# Nanobody swaps against dTDP-4-dehydrorhamnose 3,5-epimerase

The target is dTDP-4-dehydrorhamnose 3,5-epimerase: MNIIKTEIPDVLIFEPKVFGDDRGFFMESFNQRIFNEAVGKEVNFIQDNHSKSSKNVLRGLHYQLQPYAQGKLVRCVVGEVFDVAVDIRKDSPNYGKWVGVHLSAENKKQLWIPEGFAHGFYVLSDTAEFVYKTTNYYSPEHERSILWSDSELNIEWPVSPDCSPSLSSKDLAGKAFKDSDY

The starting nanobody, numbered sequentially like the target, is: QVQLVESGGGSVQAGGSLRLSCAASGTGFRITAMGWFRQAPGKEREGVAALDTDGGNTYYADSVKGRFTVSLDNAKNTVYLQMNSLKPEDTALYYCAADVRYPGISSSDGDTRYWGQGTQVTVSA

The two are predicted to dock like this:
Amino acid sequence: MNIIKTEIPDVLIFEPKVFGDDRGFFMESFNQRIFNEAVGKEVNFIQDNHSKSSKNVLRGLHYQLQPYAQGKLVRCVVGEVFDVAVDIRKDSPNYGKWVGVHLSAENKKQLWIPEGFAHGFYVLSDTAEFVYKTTNYYSPEHERSILWSDSELNIEWPVSPDCSPSLSSKDLAGKAFKDSDY
Amino acid sequence: QVQLVESGGGSVQAGGSLRLSCAASGTGFRITAMGWFRQAPGKEREGVAALDTDGGNTYYADSVKGRFTVSLDNAKNTVYLQMNSLKPEDTALYYCAADVRYPGISSSDGDTRYWGQGTQVTVSA
């Protein structure tokens, strides 16, 4: 397992070691001891989610309010996405900064998105299957959306200039970053 | 099953007004957001206005801000789009959409989006 620090040190990229021959490949996609050592604390994942999305779909930016905040370990198992984490912790030195990472079936990269971050992704391939582990259960009363195109965040989504991403009405009506609570 | 019924489209001259409505019907679900999208000939479908039914937050595309108003009648599950000061550039097929939550969902990414049939809006110069 190779661990890469991003521009926001709490956000980590995990690269599994891949073994292969003419039959295919094998990798250890998750190891609790390795993960906890890399993060520097015990992290317990209690819910796994799986989605499939078509090209040009954008989902996000999502978070849950405390005390139901979610850390997420995310990966793309079919296709490719541009994955974004935004630091929404008001007392963080990185408040309002974001990290974007390409996650794909080919590169097998995983992104650790700590509690106190908003998360979203944009589908680059014809289809993408996105899987992730969370550190807290879904709480619909605490779920929030921040606008994907927020001008203060200024996320550089790899959207073609003449293309509009496909979002749910809820994500389209996401709250401005300056008006979000955490 | 969710069914969306749109009405209020038609032809008007530039500077005119139209009011679109979209009623959602069915049982066994909750609507979490409703919105209006439009598709002009040769263009991609784009979001025009949307409303989060939980938080009351609204969205307007820059091209319609100050001219269009989205509103919701929760009792009737009906979203409205008041379109004022219409321009020829507003000519498009307008679609209603609803984000629908069924029981047992474990993320808003599991909400199902439903579309209406579309209603034509034509604005003459």
């Amino acid at each position: 397992m190779n661990i890469i620090k991003t521009e926001i040190p709490d956000v980590l990229i995990f690269e599994p070691k891949v073994f292969g021959d003419d039959r295919g490949f094998f990798m250890e996609s998750f190891n609790q001891r390795i993960f906890n050592e890399a993060v520097g604390k015990e992290v317990n994942f209690i819910q796994d989610n799986h989605s499939k999305s078509s090209k040009n779909v954008l989902r996000g930016l999502h978070y849950q309010l405390q005390p139901y905040a979610q850390g997420k370990l995310v990966r793309c198992v079919v296709g490719e996405v541009f994955d974004v984490a935004v630091d929404i912790r008001k007392d963080s030195p990185n408040y309002g900064k974001w990290v974007g990472v390409h996650l794909s079936a080919e590169n097998k990269k995983q992104l650790w998105i700590p509690e106190g971050f908003a998360h979203g992704f944009y589908v680059l391939s014809d289809t993408a299957e996105f899987v992730y582990k969370t550190t807290n259960y879904y709480s619909p009363e605490h779920e929030r959306s921040i606008l994907w195109s927020d001008s203060e965040l200024n996320i550089e989504w790899p959207v073609s200039p003449d293309c509009s991403p496909s979002l749910s009405s809820k994500d389209l009506a996401g709250k401005a970053f300056k008006d979000s609570d955490y | 099953q969710v069914q969306l019924v749109e009405s209020g489209g038609g032809s008007v001259q530039a500077g005119g007004s139209l009011r679109l409505s979209c009623a959602a019907s069915g049982t066994g679900f909750r609507i979490t957001a409703m919105g209006w999208f439009r598709q002009a000939p040769g263009k991609e479908r784009e979001g025009v206005a949307a409303l989060d039914t939980d938080g009351g937050n609204t969205y307007y595309a820059d091209s319609v801000k100050g001219r269009f108003t989205v509103s919701l009648d929760n009792a009737k599950n009906t979203v409205y789009l008041q379109m004022n000061s219409l321009k020829p550039e507003d000519t498009a097929l307008y679609y209603c959409a609803a984000d629908v939550r069924y029981p047992g969902i474990s993320s808003s990414d599991g909400d199902t989006r439903y579309w209406g049939q579309g209603t034509q809006v034509t604005v003459s110069a």

All structures and binding changes here are computed predictions, not observations.

## CDR3 and CDR1 contacts

Q: What is the predicted net effect on binding of glutamine in place of the binder's Arg113?

A: A net gain, and this mutant becomes the baseline. In CDR3, arginine hydrogen-bonds to the target's Ser166 and Leu167 backbone, while glutamine only grazes Leu167, Ser168 and Ser169. Losing those bonds does not explain the gain.

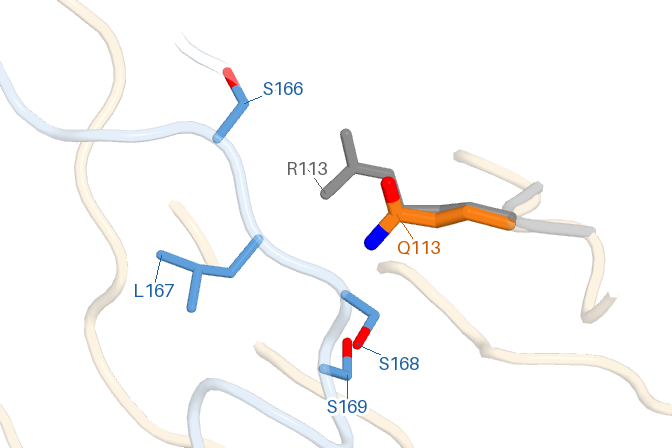
Glutamine (orange) in place of Arg113 (gray), with the target's Ser166 to Ser169 (blue). The close-ups each come from a single predicted structure, whose polar contacts are dashed; the text counts only contacts that most of the models share.

Q: With proline in place of Ser108 in CDR3, is predicted binding tightened or loosened?

A: Seemingly neither, so the baseline stays. Serine hydrogen-bonds to the target's Glu143 and, through its backbone, Tyr138. Proline cannot donate hydrogen bonds but rests against both residues and His62, while the binder's Ser107 gains a bond to target Tyr132. The trade appears even.

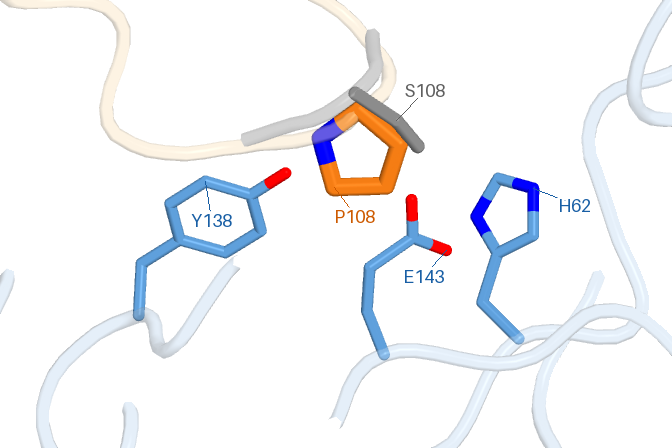
Proline in place of Ser108, with the target's His62, Tyr138 and Glu143.

Q: Does aspartate in place of Ala33 in CDR1 reduce predicted affinity?

A: Yes, and the swap is dropped. Both side chains lie against the target's Ser169 and Lys170. An acid might seem to suit lysine, but it forms no salt bridge, and the binder's Asp52 and Asp54 lose theirs to Lys170. A third acid probably crowds this arrangement.

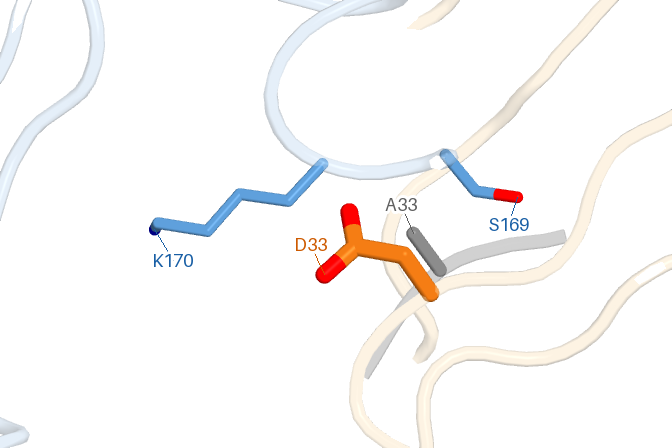
Aspartate in place of Ala33, with the target's Ser169 and Lys170.

## Along CDR3

Q: Does tyrosine in place of the binder's Ser106 damage predicted binding?

A: It does, and serine stays. Either residue hydrogen-bonds through its backbone to the target's Gln47, so the contacts leave the loss unexplained.

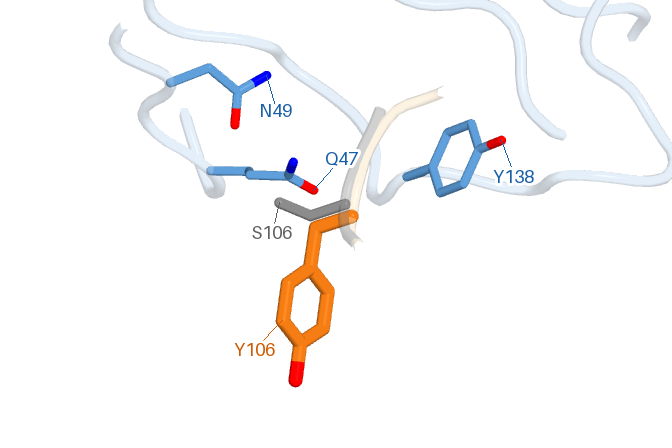
Tyrosine in place of Ser106, with the target's Gln47, Asn49 and Tyr138.

Q: Is the mutant with glycine in place of Ser107 a predicted improvement or regression?

A: Neither, and it is not kept. Serine brushes the target's Tyr132 and Tyr138, whereas glycine brushes Tyr138 and Glu143. The binder's Ser108 adds a backbone bond to Glu143. The side chain at 107 seems to contribute little in this baseline.

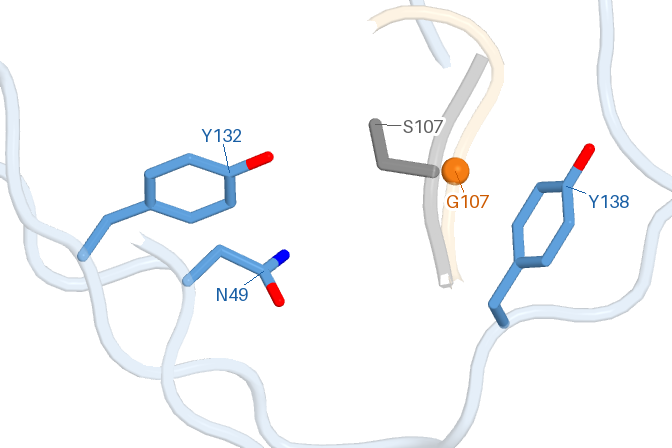
Glycine in place of Ser107, with the target's Asn49, Tyr132 and Tyr138.

Q: What net effect on binding is expected from valine in place of the binder's Gln113?

A: Essentially none, so glutamine remains. Valine trades light contact with the target's Leu167 to Ser169 for packing against Ser168. Since both neutral residues fare better than arginine, shedding its length or charge may be what helps.

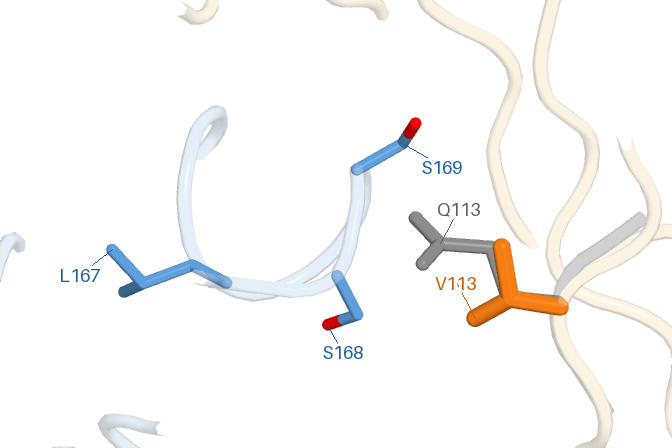
Valine in place of Gln113, with the target's Leu167, Ser168 and Ser169.

Q: Does glutamine in place of the binder's Arg101 tighten or loosen modelled binding?

A: Neither, by the look of it, and arginine stays. Glutamine preserves the hydrogen bond to the target's Tyr138 but lacks the charge for a salt bridge with Glu143. New bonds from the binder's Ser107 and Asp109 to target Tyr132 may compensate.

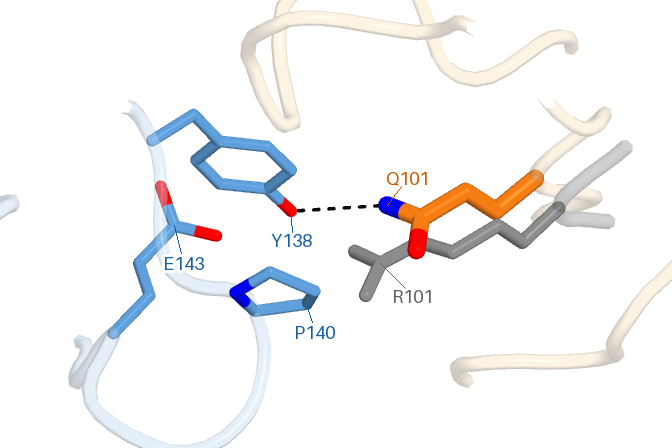
Glutamine in place of Arg101, with the target's Tyr138, Pro140 and Glu143.

## Around the target's Ser169 and Tyr138

Q: Does glycine in place of the binder's Ala33 reduce predicted affinity?

A: No, it raises it, giving a new baseline. Without the methyl group, contact with the target's Ser169 and Lys170 becomes faint, but the binder's Ala50 now meets Ser169 and its Asn57 meets Lys175. Together with the aspartate result, this suggests that less bulk lets the surfaces settle together.

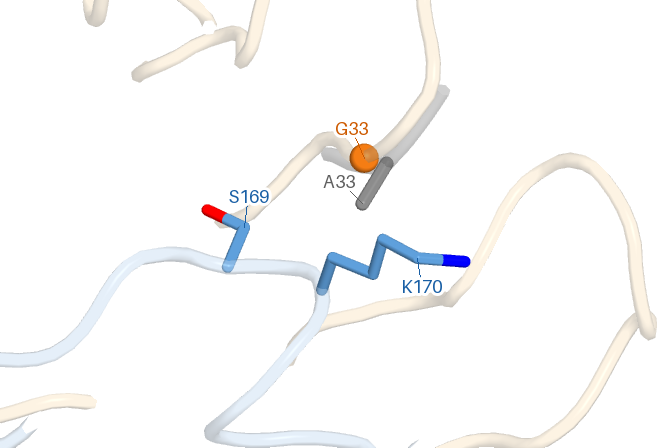
Glycine in place of Ala33, with the target's Ser169 and Lys170.

Q: Do phenylalanine in place of Met34 in CDR1 and serine in place of Tyr59 in CDR2 damage predicted binding?

A: They don't; it holds steady, and neither is kept. Either residue at 34 only skims the target's Ser169. Tyrosine's ring covers target Leu172 and Ala173, whereas serine hydrogen-bonds to the Leu172 backbone. A polar bond may substitute for packing, though the paired swaps cannot be judged separately.

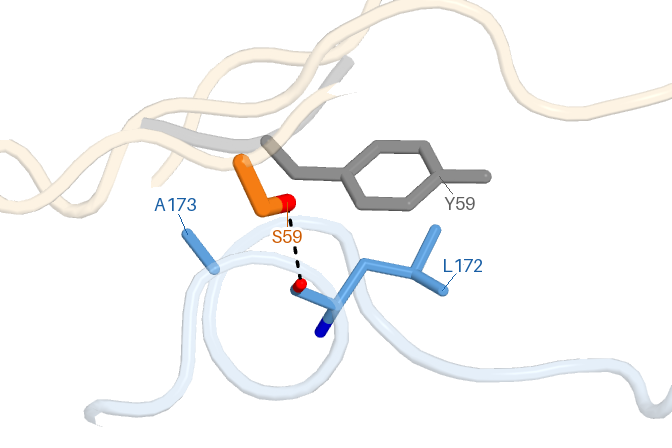
Serine in place of Tyr59, with the target's Leu172 and Ala173.

Q: Is the mutant with proline in place of Ser108 and isoleucine in place of Thr112, both in CDR3, a predicted improvement or regression?

A: An improvement, and both swaps enter the baseline. Proline gives up serine's bond to the target's Glu143 and leans on His62, while neither residue at 112 makes lasting target contact. The binder's Ser106 gains a bond to target Gln47 and contact with Tyr138, and Ser107 bonds to Tyr132, although Asp109 loses its salt bridge to target Arg59.

The loop may sit better overall. Proline alone makes no difference on the earlier baseline and isoleucine is untested alone, so neither can take the credit.

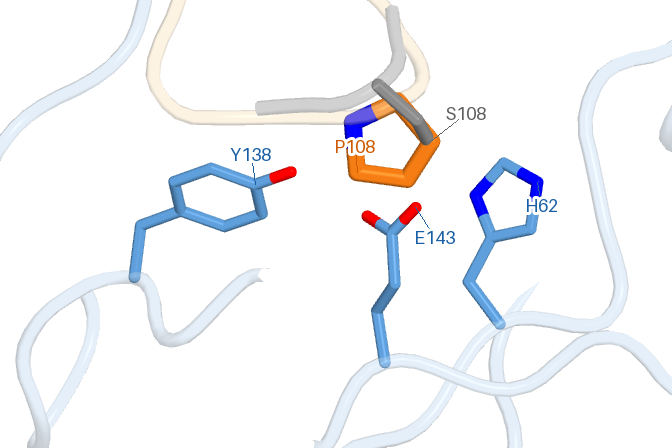
Proline in place of Ser108, with the target's His62, Tyr138 and Glu143.

Q: What is the predicted net effect on binding of leucine in place of Gly35 in CDR1?

A: A net loss, so glycine stays. Its backbone hydrogen bond to the target's Ser169 gives way to side-chain packing. The binder's Phe37 loses target Leu172, and Asn57 loses its bonds to the Ala173 and Gly174 backbone. Leucine probably wedges the surfaces apart.

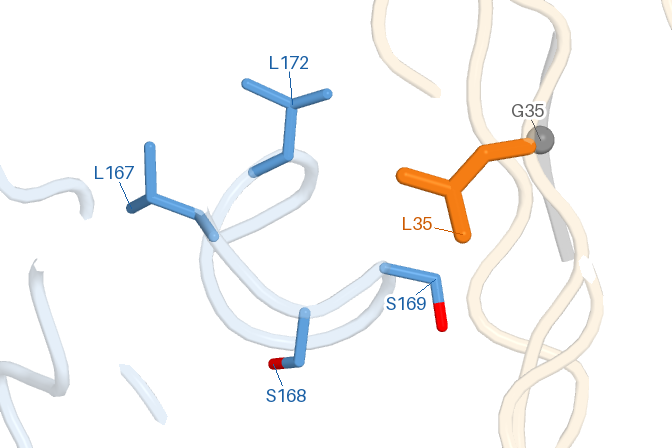
Leucine in place of Gly35, with the target's Leu167, Ser168, Ser169 and Leu172.

Q: With tyrosine in place of Ile105 in CDR3, is computed binding tightened or loosened?

A: Loosened, it seems, and the swap is dropped. Tyrosine presses against the target's Tyr138, which isoleucine hardly reaches. However, the binder's Ser106 loses its Tyr138 contact and a bond to Gln47, and Asp109 loses its bond to target His62. The ring may displace its neighbours.

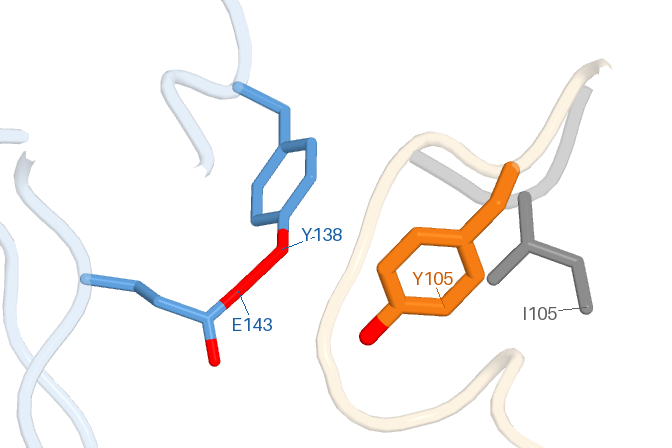
Tyrosine in place of Ile105, with the target's Tyr138 and Glu143.

## CDR3 and CDR2 contacts

Q: Do histidine in place of the binder's Asp99 and tyrosine in place of its Ser106 reduce predicted affinity?

A: Yes, sharply, and both are discarded. In CDR3, aspartate accepts hydrogen bonds from the backbone of the target's Ser169 and Lys170, while histidine merely rests against Ser168 and Lys170. Tyrosine keeps the backbone bond to target Gln47 but loses serine's side-chain bond. It is also unfavorable alone on an earlier baseline, so both swaps may contribute.

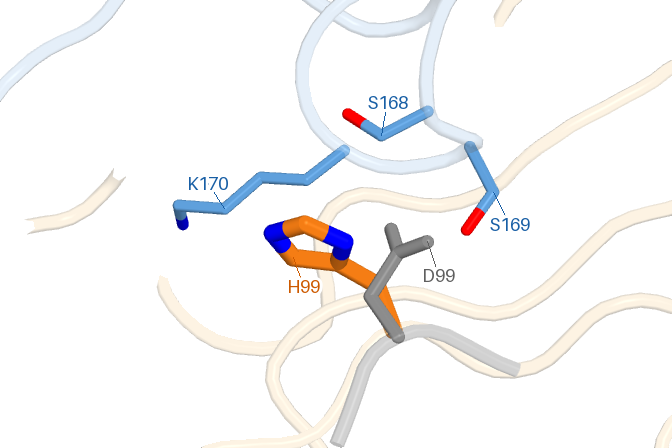
Histidine in place of Asp99, with the target's Ser168, Ser169 and Lys170.

Q: Do lysines in place of the binder's Tyr59 and Asp99 damage predicted binding?

A: They do, severely, and neither is kept. The mutant has no reliable modelled placement, so its contacts are unknown. Lysine at 99 cannot accept aspartate's backbone bonds and might repel the target's Lys170, but losing tyrosine's cover of Leu172 and Ala173 could also matter.

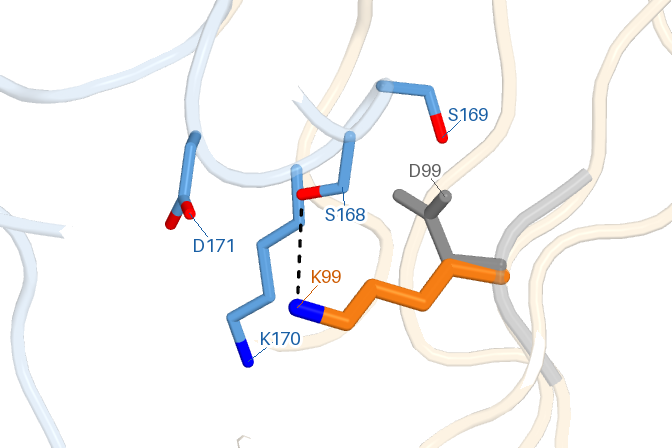
Lysine in place of Asp99, with the target's Ser168 to Asp171.

Q: Is the mutant with arginine in place of Gly55 in CDR2 and serine in place of Pro108 in CDR3 a predicted improvement or regression?

A: Neither; it performs on par, and the baseline stands. Unlike glycine, arginine reaches the target, bonding to the Glu141 backbone but lying against the like-charged Arg144. Serine replaces proline's packing with bonds to target His62 and Glu143. Meanwhile, the binder's Asp54 loses its salt bridge to Lys170, and Asn57 its bonds to the target backbone. Gains and losses may cancel.

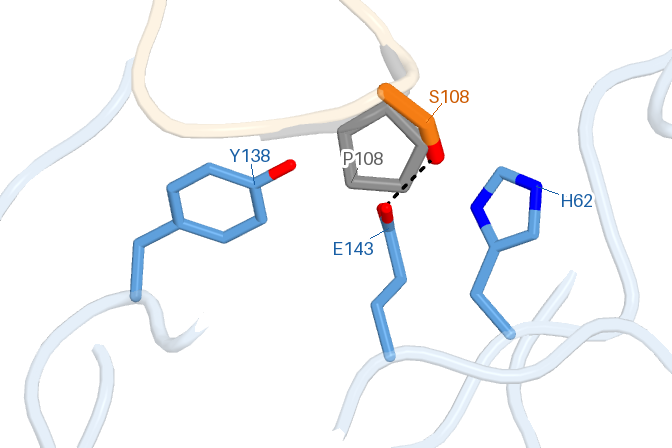
Serine in place of Pro108, with the target's His62, Tyr138 and Glu143.

## What the target wants

The best design carries Gly33, Pro108, Ile112 and Gln113, and is predicted to bind far better than the start: QVQLVESGGGSVQAGGSLRLSCAASGTGFRITGMGWFRQAPGKEREGVAALDTDGGNTYYADSVKGRFTVSLDNAKNTVYLQMNSLKPEDTALYYCAADVRYPGISSPDGDIQYWGQGTQVTVSA

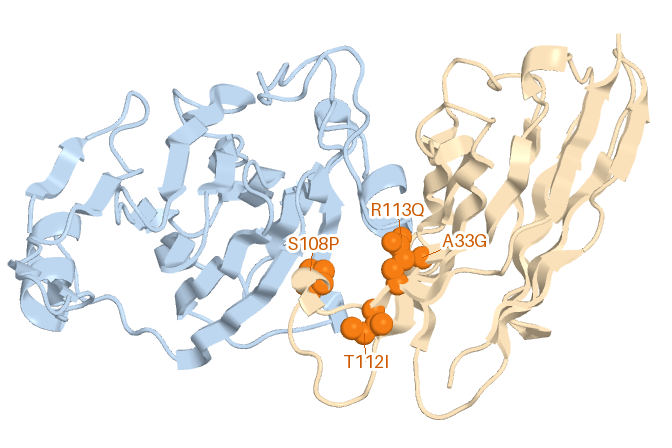
The final complex, with the target pale blue, the binder pale orange and the changed side chains as orange spheres.

Around the target's Ser168 to Gly174, the predictions favor glycine at binder positions 33 and 35, and aspartate at 99 to accept backbone hydrogen bonds. They retain the binder's Asp52 and Asp54 against Lys170, Asn57 against the target backbone, and Phe37, Ala50 and Tyr59 around Leu172. At binder position 113, neutral glutamine or valine is preferred to arginine.

Near the target's Gln47, His62, Tyr132 and Tyr138, the predictions favor small, polar Ser106, with Ser107 and Asp109 supplying further hydrogen bonds, and Pro108 paired with Ile112. Binder positions 101 and 107 tolerate some change. The swaps to avoid are an acid at 33, bulk at 35, tyrosine at 105 or 106, and probably any that removes Asp99.